Side-chain substitutions in a minibinder against CheD

The target was the probable chemoreceptor glutamine deamidase CheD from Fictibacillus.

Target sequence: MDVKTVKIGLSELGFGAGSTVLRTTGLGSCVGLVLYDADKKLSGMAHIMLPHSSLARSREINEAKYADTAIKRLVFGLEEMGSRRKALRAKIAGGAEMFQMVDQSYAMRIGPRNVEAIKSGLKEWEIPLIAEHTGGSKGRTIEFDTDTCELQIKIVHQGELVI

Starting binder sequence: NEEEDEKVEYQARFTEAQLMLEILLEKVEYSEEQMKSIEQLIKILEEAIKYLEARGKDVDNQKKLVKKGKAFLKKLRKQ

This is the structural model for those sequences.
Amino acid sequence: MDVKTVKIGLSELGFGAGSTVLRTTGLGSCVGLVLYDADKKLSGMAHIMLPHSSLARSREINEAKYADTAIKRLVFGLEEMGSRRKALRAKIAGGAEMFQMVDQSYAMRIGPRNVEAIKSGLKEWEIPLIAEHTGGSKGRTIEFDTDTCELQIKIVHQGELVI
Amino acid sequence: NEEEDEKVEYQARFTEAQLMLEILLEKVEYSEEQMKSIEQLIKILEEAIKYLEARGKDVDNQKKLVKKGKAFLKKLRKQ
């Protein structure tokens, strides 16, 4: 059986079933969010760039780009694939601060803001956050194995871990 | 490998700088710190544009953002 890798780009989301691996790279201040159903072997991943859709200035917003809308899209997508909402679990990685700014206001701290928004959204949807690897100052690439529900994280210049 | 790590790190930095500048340019009023932050972000983005152009990547949107940022600074410094 061939393993299928679904590559998720910036401000995109996608889904997997069975032996599918979901992958995204280039996580700095962005957060990779995985929602999954371990029993049905269903998963979704979003590469979230900003904390809230109120930051959008276009009538045609990209719902995958923002934490609030991306969570909704992942939940509804997994339910369409046959998952129950109460079976959903989450893992996240990213939310780094890649450089030091002159303006150190919270408004400019995109990484922490993304992590906070995602955690708040998961709580609102009553989805348990099982594991996270967030913060720091290094880029990350992540791969989620839908069959094992393991999230492999490669941290630039540091190595790999699984959560 | 080291080349792949460098690419991932550079893309992460570029994306973050782009988002920060987009947020700053939507403001109506600017503090001195915010103007200096715009200058900092423009320099980061210009370096990233050179890196990506050398590798055949499309950076037109990023160039437009840099041009917008420079125009904003010029306007603010006339006040």
């Amino acid at each position: 059986m061939d393993v299928k890798t679904v590559k998720i780009g910036l401000s995109e989301l996608g889904f997997g079933a069975g032996s599918t691996v979901l992958r995204t790279t280039g996580l700095g201040s962005c957060v990779g969010l995985v929602l999954y159903d371990a029993d049905k072997k269903l998963s979704g991943m979003a590469h979230i760039m900003l904390p809230h859709s109120s930051l959008a200035r276009s009538r045609e917003i990209n719902e995958a780009k923002y934490a609030d809308t991306a969570i909704k899209r992942l939940v509804f997508g997994l339910e369409e694939m046959g998952s129950r909402r109460k079976a959903l679990r989450a893992k996240i990685a990213g939310g780094a601060e890649m450089f030091q700014m002159v303006d150190q206001s919270y408004a400019m701290r995109i990484g922490p803001r993304n992590v906070e928004a995602i955690k708040s959204g998961l709580k609102e949807w009553e989805i348990p956050l099982i594991a996270e690897h967030t913060g720091g100052s290094k880029g990350r690439t992540i791969e989620f194995d839908t069959d094992t529900c393991e999230l492999q994280i490669k941290i630039v210049h540091q190595g790999e871990l699984v959560i | 490998n080291e080349e792949e790590d460098e690419k991932v790190e550079y893309q992460a930095r570029f994306t973050e700088a782009q988002l920060m500048l987009e947020i700053l340019l939507e403001k109506v009023e600017y503090s001195e710190e915010q103007m200096k932050s715009i200058e900092q972000l423009i320099k980061i983005l210009e370096e990233a544009i050179k890196y990506l152009e050398a590798r055949g990547k499309d950076v037109d949107n990023q160039k437009k953002l840099v041009k917008k940022g420079k125009a904003f600074l010029k306007k603010l410094r006339k006040q």

All structures and outcomes below were predicted by computation, and none was measured in an experiment.

Step 1. The binder received E2K, E16A and L19Y in helix 1 and L41E in helix 2. E2 had grazed target H157, E16 had hydrogen-bonded to the backbone of target S29 and M98, L19 had rested on target M49 and L50, and L41 on target F99 and M101. The variant was predicted to be a much weaker binder than the starting design. No reliable bound structure emerged. Removing hydrogen bonds while placing a charge against hydrophobic residues may have been responsible.

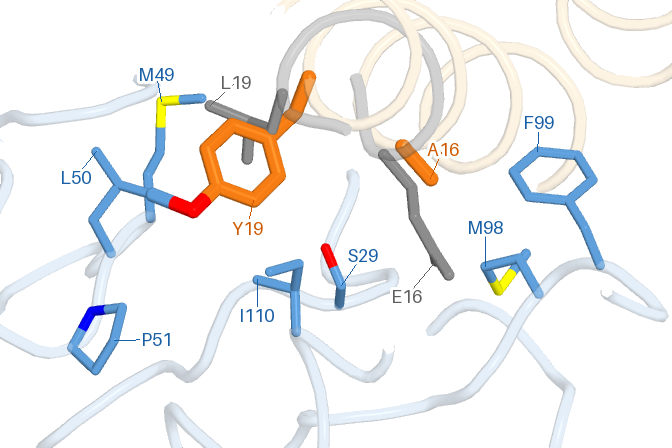
L19Y and E16A near target S29, M49, L50 and M98, with old side chains gray, new ones orange and target residues blue. Each close-up shows one of several predicted models, with close polar atoms joined by dashes; a bond that most other predictions lack is treated as absent in the text.

Step 2. Helix 1 received E2V, E9H, A12Y and L19M. E2 had lain near target H157, E9 had bonded to the target G139 backbone, A12 had touched target M98, and L19 target M49 and L50. The variant was expected to bind far less tightly than the starting design. Y12 made new hydrogen bonds to target G26, R140 and T141, but backbone bonds from binder positions 5, 9 and 13 disappeared. The bulky ring may have displaced its neighbours.

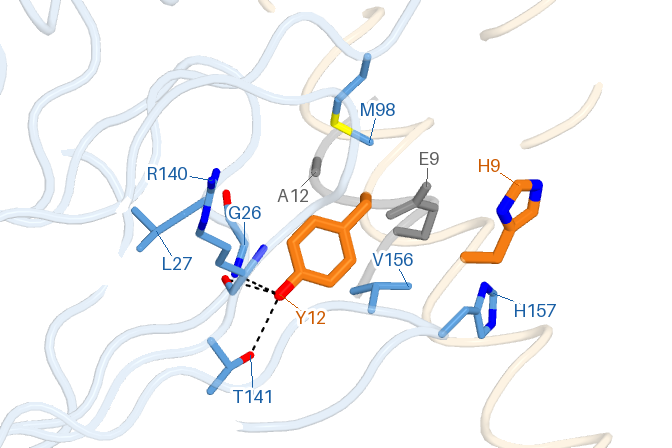
A12Y and E9H near target G26, R140, T141 and H157.

Step 3. Next came E9Q, E16H and M20L in helix 1 and E33L in helix 2. E9 and E16 had bonded to the target backbone, M20 had nestled among target F99, M101, M108 and I110, and E33 had lain against target V102. Predicted affinity was raised, and all four were carried forward. Q9 bonded to the backbone of both target S137 and G139, as an amide that can donate hydrogen bonds is suited to do. H16 kept the bond to target M98, L20 kept all four hydrophobic partners, and L33 gave target V102 a nonpolar neighbour. Any of these could have contributed.

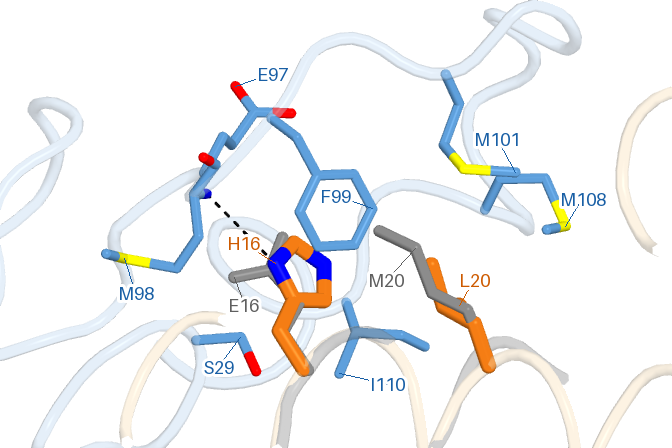
E16H and M20L near target S29, M98, F99, M101 and I110.

Step 4. This step combined Q9K, I23V, L24I and Q40E. Q9 had bonded to the backbone of target S137 and G139, I23 had brushed target L50 and I110, L24 had met target M108, and Q40, in helix 2, had bonded to the backbone of target Q100 and V102. The modelled grip was much looser than that of the best design so far. K9 lost both bonds, E40 kept only the one to V102, and V23 fell out of contact, although I24 still met M108. Losing the two amides plausibly mattered.

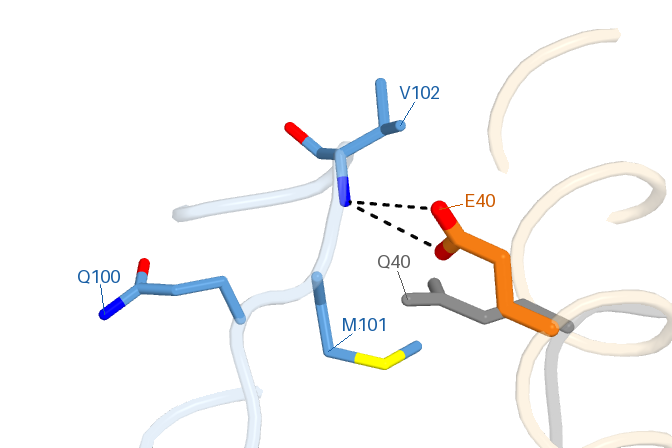
Q40E beside target Q100, M101 and V102.

Step 5. The substitutions were A12G, H16E, I23M and L33I. A12 and H16 had both contacted target M98, I23 had only skimmed target L50 and I110, and L33 had lain against target V102 and D103. With these adopted, the binder was predicted to bind more tightly, and it became the best design so far. The restored E16 kept the backbone bond to M98, and I33 kept its partners. M23 and the unchanged L19 now both pressed against I110. Methionine's longer reach may have helped, and the tiny G12 may have let helix 1 settle closer.

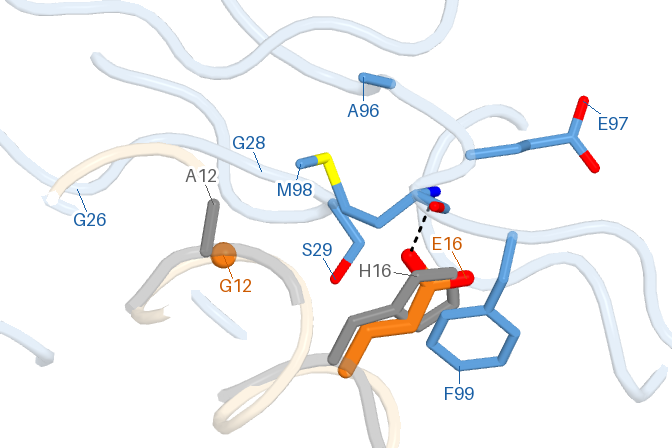
H16E and A12G near target G26, G28, S29 and M98.

Step 6. The binder received E4D, Q9N, E16F and I44A. E4 had formed a salt bridge with target K154, Q9 and E16 had bonded to the target backbone, and I44, in helix 2, had touched target F99. These changes were expected to make binding much weaker. The shorter D4 and N9 lost the salt bridge and the bond to target S137, respectively. F16 could not bond to target M98, and although it and A44 touched F99, binder A17 and L20 no longer did. The added ring probably disturbed the existing packing.

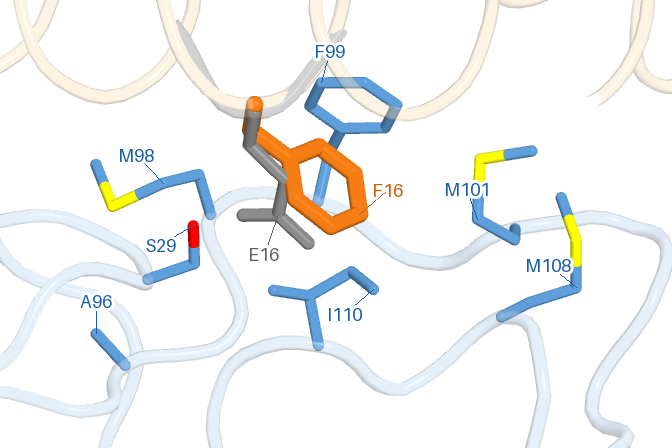
E16F near target M98, F99, M101 and I110.

Step 7. This step introduced E6H, V8I, L20V and I33T. E6 had lacked a consistent partner, V8 had contacted target G139 and V156, L20 had filled the patch of target F99, M101, M108 and I110, and I33 had met target V102 and D103. The variant was predicted to be a far weaker binder than the best design so far. I8 and T33 kept their contacts and H6 grazed target H157, but V20 reached only M101. Valine was probably too short for this hydrophobic patch.

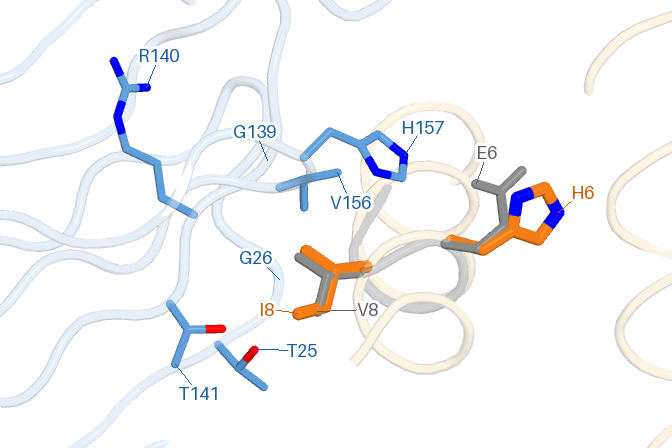
V8I and E6H near target G139, V156 and H157.

Step 8. Helix 1 received E2V, V8L, R13H and T15S. E2 had hydrogen-bonded to target H157, V8 had touched target G139 and V156, R13 had lain along target M98 and F99, and T15 against target L10. The variant was expected to bind much less tightly. V2 lost its bond, L8 retained only V156, and S15 drew back from L10. H13 kept a backbone bond to M98 but missed F99, suggesting that arginine's long chain had supplied useful packing.

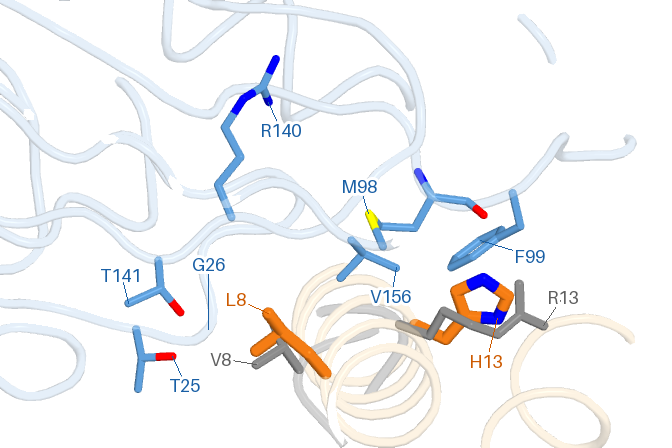
V8L and R13H near target M98, F99 and V156.

Step 9. The substitutions D5M, E16F, A17E and E22Y all lay in helix 1. D5 and E16 had bonded to the backbone of target H157 and M98, respectively, A17 had faced target F99, and E22 had had no regular partner. Predicted affinity was greatly lowered, and the binder could not be placed with confidence. Two hydrogen-bonding side chains had been removed and a charge introduced beside an aromatic ring, either of which might have been costly.

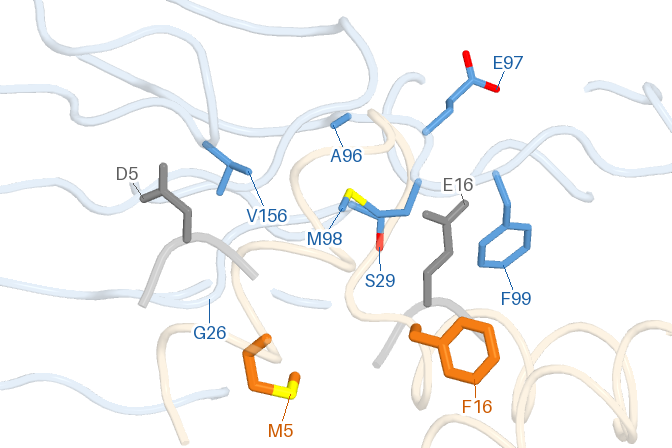
E16F and D5M, with the variant overlaid on the earlier design's pose, near target M98, F99 and V156.

Step 10. Next came E2D, E4R, E16Q and Q40P. E2 had bonded to target H157, E4 had paired with target K154, and E16 and Q40 had bonded to the backbone of the target's M98–V102 loop. The computed grip was looser than before. Q16 preserved the glutamate's contacts, but D2 and P40 lost theirs, R4 put a positive charge near K154, and binder R13 released M98. Charge repulsion and a proline within helix 2 were both plausible causes.

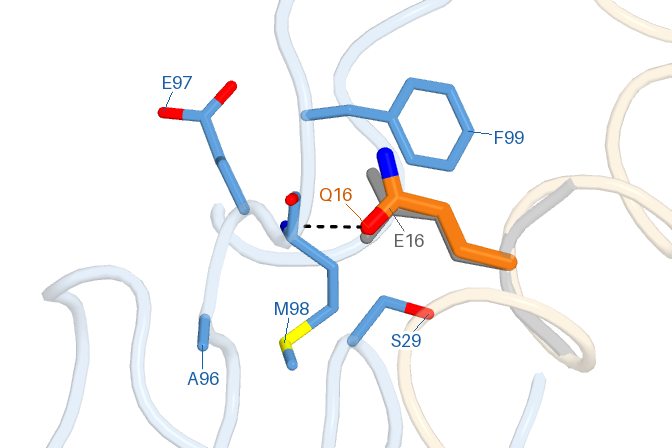
E16Q near target S29, M98 and F99.

Step 11. This step combined E6Y, Q9F, R13M and I44D. E6 had been free of the target, Q9 had bonded to the backbone of target S137 and G139, R13 to that of target M98, and I44 had rested on target F99. Thus altered, the binder was predicted to bind far more loosely. Y6 found no partner. F9 and M13 still touched the target but made none of those bonds, and D44 set a carboxylate against F99. Polar and nonpolar groups had apparently been put in each other's places.

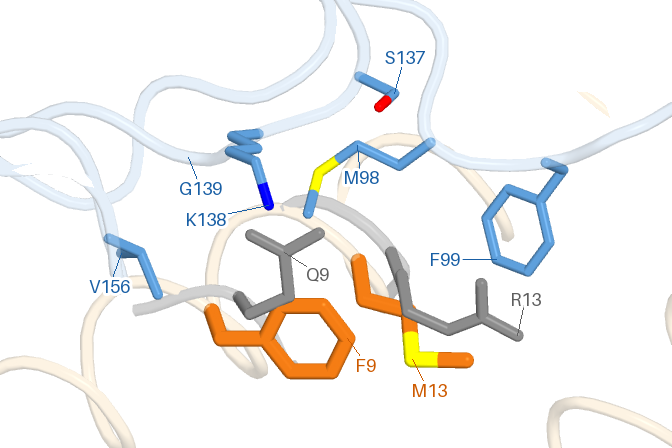
Q9F and R13M near target M98, F99, S137 and G139.

Step 12. The binder received N1T at its N-terminus, along with E22M, L24I and Q40P. N1 had skimmed target K154, E22 had made no lasting contact, L24 had met target M108, and Q40 had bonded to the backbone of target Q100 and V102. These changes were expected to weaken binding greatly. Contacts at the first three positions were unchanged, whereas P40 left the interface and binder L41 lost target M101. Proline, which cannot donate hydrogen bonds and distorts helices, was the likeliest cause.

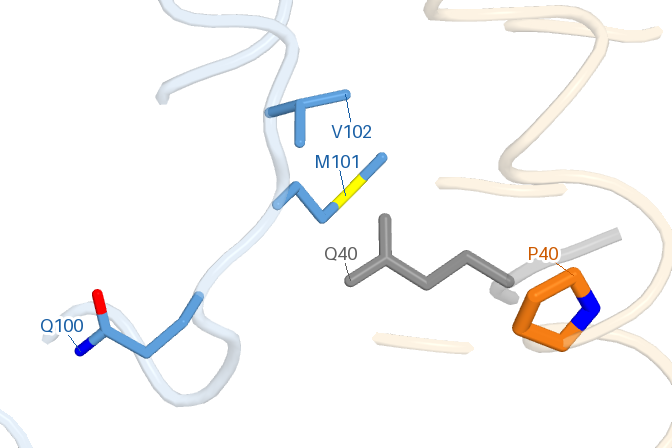
Q40P beside target Q100, M101 and V102.

Step 13. The substitutions were E4Q, V8N, E16L and L41V. E4 had paired with target K154, V8 had contacted target G139 and V156, E16 had bonded to target M98, and L41 had spanned target F99 and M101. The variant was predicted to be a weaker binder than the best design so far. Q4 lost the salt bridge, N8 made only glancing contact, and V41 no longer reached F99. L16 gained target I110 but gave up the backbone bond, an exchange that apparently did not offset the losses.

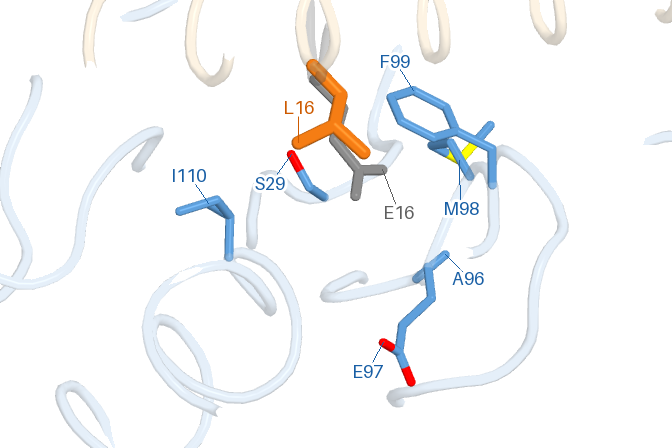
E16L near target M98, F99 and I110.

Step 14. This step introduced R13E and E16N in helix 1 and I33N and Q40D in helix 2. R13 and E16 had both bonded to the target M98 backbone, I33 had covered target V102, and Q40 had bonded to target Q100 and V102. The variant was expected to bind much less tightly. The binder shifted on the target, with E13 and N16 bonding to target S29 instead. N33 left V102, and D40 lost Q100. The two bonds to M98 may have helped hold helix 1 in register.

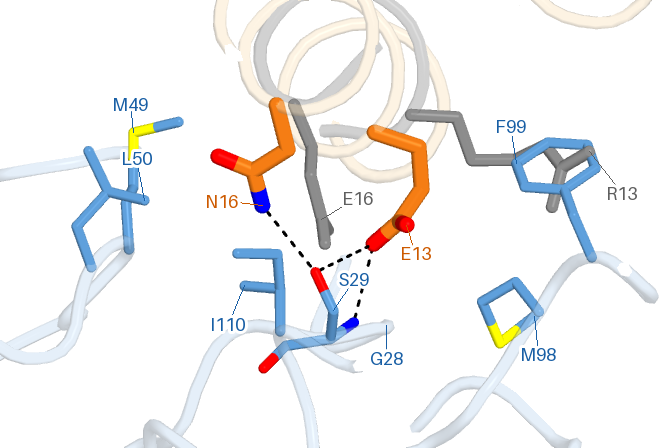
R13E and E16N, with the old binder overlaid on the new pose, near target S29, M98 and F99.

Step 15. Next came E4H, E6M, V8L and I33M. E4 had paired with target K154, E6 had lacked a partner, V8 had touched target G139 and V156, and I33 target V102 and D103. Predicted affinity was neither appreciably raised nor lowered, and the substitutions were not kept. H4 lost the salt bridge, while binder E22 formed one with target R57. M6 brushed target H157, L8 still met V156, and M33 kept both partners. The K154 pairing thus seemed dispensable, and V8L alone probably did not explain step 8.

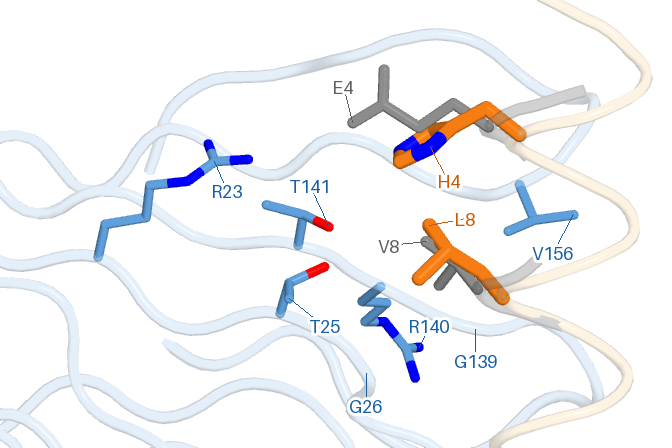
V8L and E4H near target R23, G139 and V156.

Step 16. The binder received D5Q, L24R, E26I and S37M. D5 had bonded to the target H157 backbone, L24 had rested on target M108, E26 had formed a salt bridge with target R57, and S37, in helix 2, had lain near target M101 to D103. The predicted grip was far looser than before, with no dependable bound structure. A charge beside M108 or the removal of R57's acidic partner could have contributed, as could the loss of D5, which step 9 had also replaced.

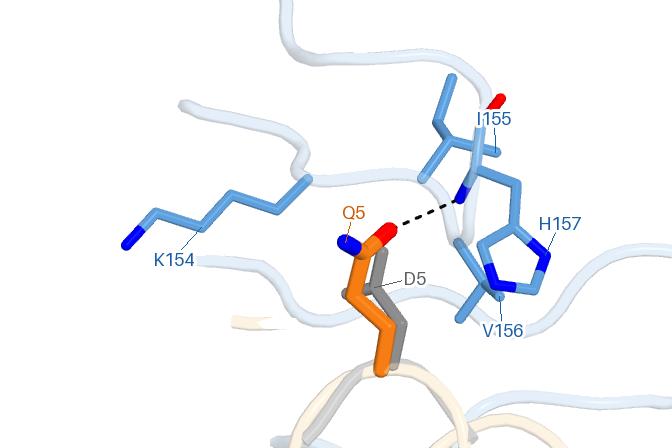
D5Q near target K154, V156 and H157.

Step 17. This step combined Q9E, E26D, K36A and I44Y. Q9 had bonded to the backbone of target S137 and G139, E26 had paired with target R57, K36 had grazed target V102, and I44 had touched target F99. With these in place, the binder was predicted to bind much more loosely. E9 lost S137, the shorter D26 lost the salt bridge, and A36 changed little. Y44 touched F99, but binder L20 and L41 no longer did, suggesting that the larger ring crowded them away.

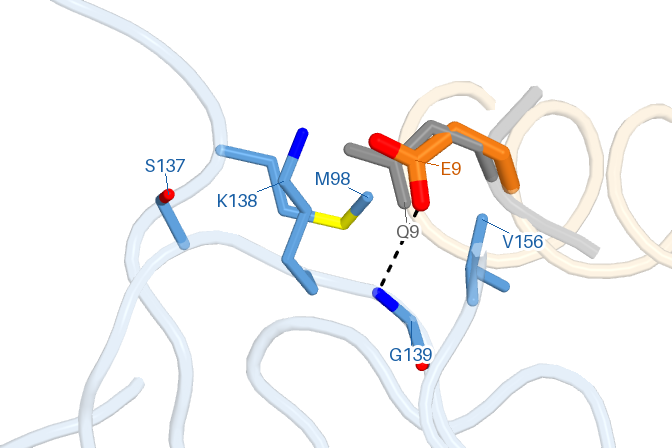
Q9E near target M98, S137, G139 and V156.

The best design overall came from step 5 and was predicted to bind more tightly than the starting design, with a confidently modelled interface. Its net substitutions were E9Q, A12G, M20L, I23M and E33I.

Final binder sequence: NEEEDEKVQYQGRFTEAQLLLEMLLEKVEYSEIQMKSIEQLIKILEEAIKYLEARGKDVDNQKKLVKKGKAFLKKLRKQ

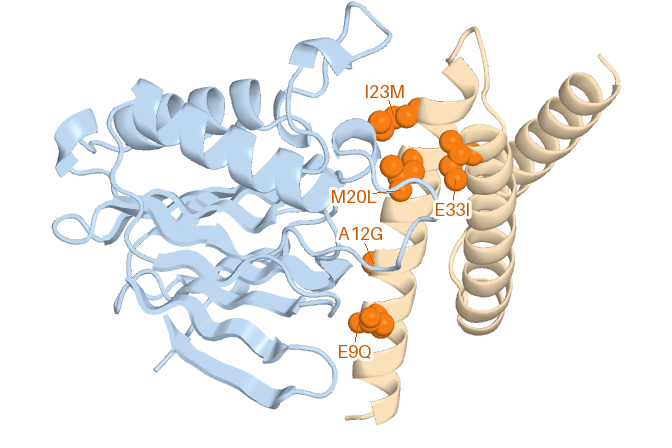
The final complex, with the target pale blue, the binder pale orange and side chains that differ from the start as orange spheres.

Because substitutions were always made in groups, the preferences at single positions remain inferences. The predictions favored aliphatic side chains around target F99, M101, M108 and I110: leucine at binder positions 19, 20, 24 and 41, methionine at 23 and isoleucine at 44. Nonpolar residues also suited binder position 8, against target V156, and position 33, against target V102, while position 12 did best when small.

Around this core, the predictions favored side chains that hydrogen-bond to the target's exposed backbone: binder D5 to H157, Q9 to S137 and G139, R13 and E16 to M98, and Q40 to Q100 and V102. Histidine also served at position 16. Binder E26 complemented target R57, whereas the pairing of binder E4 with target K154 appeared optional. The predictions argued against charged or shortened side chains facing target F99 and its hydrophobic neighbours, bulky aromatic rings at binder positions 12, 16 and 44, proline at 40, and trading backbone hydrogen bonds for nonpolar contact.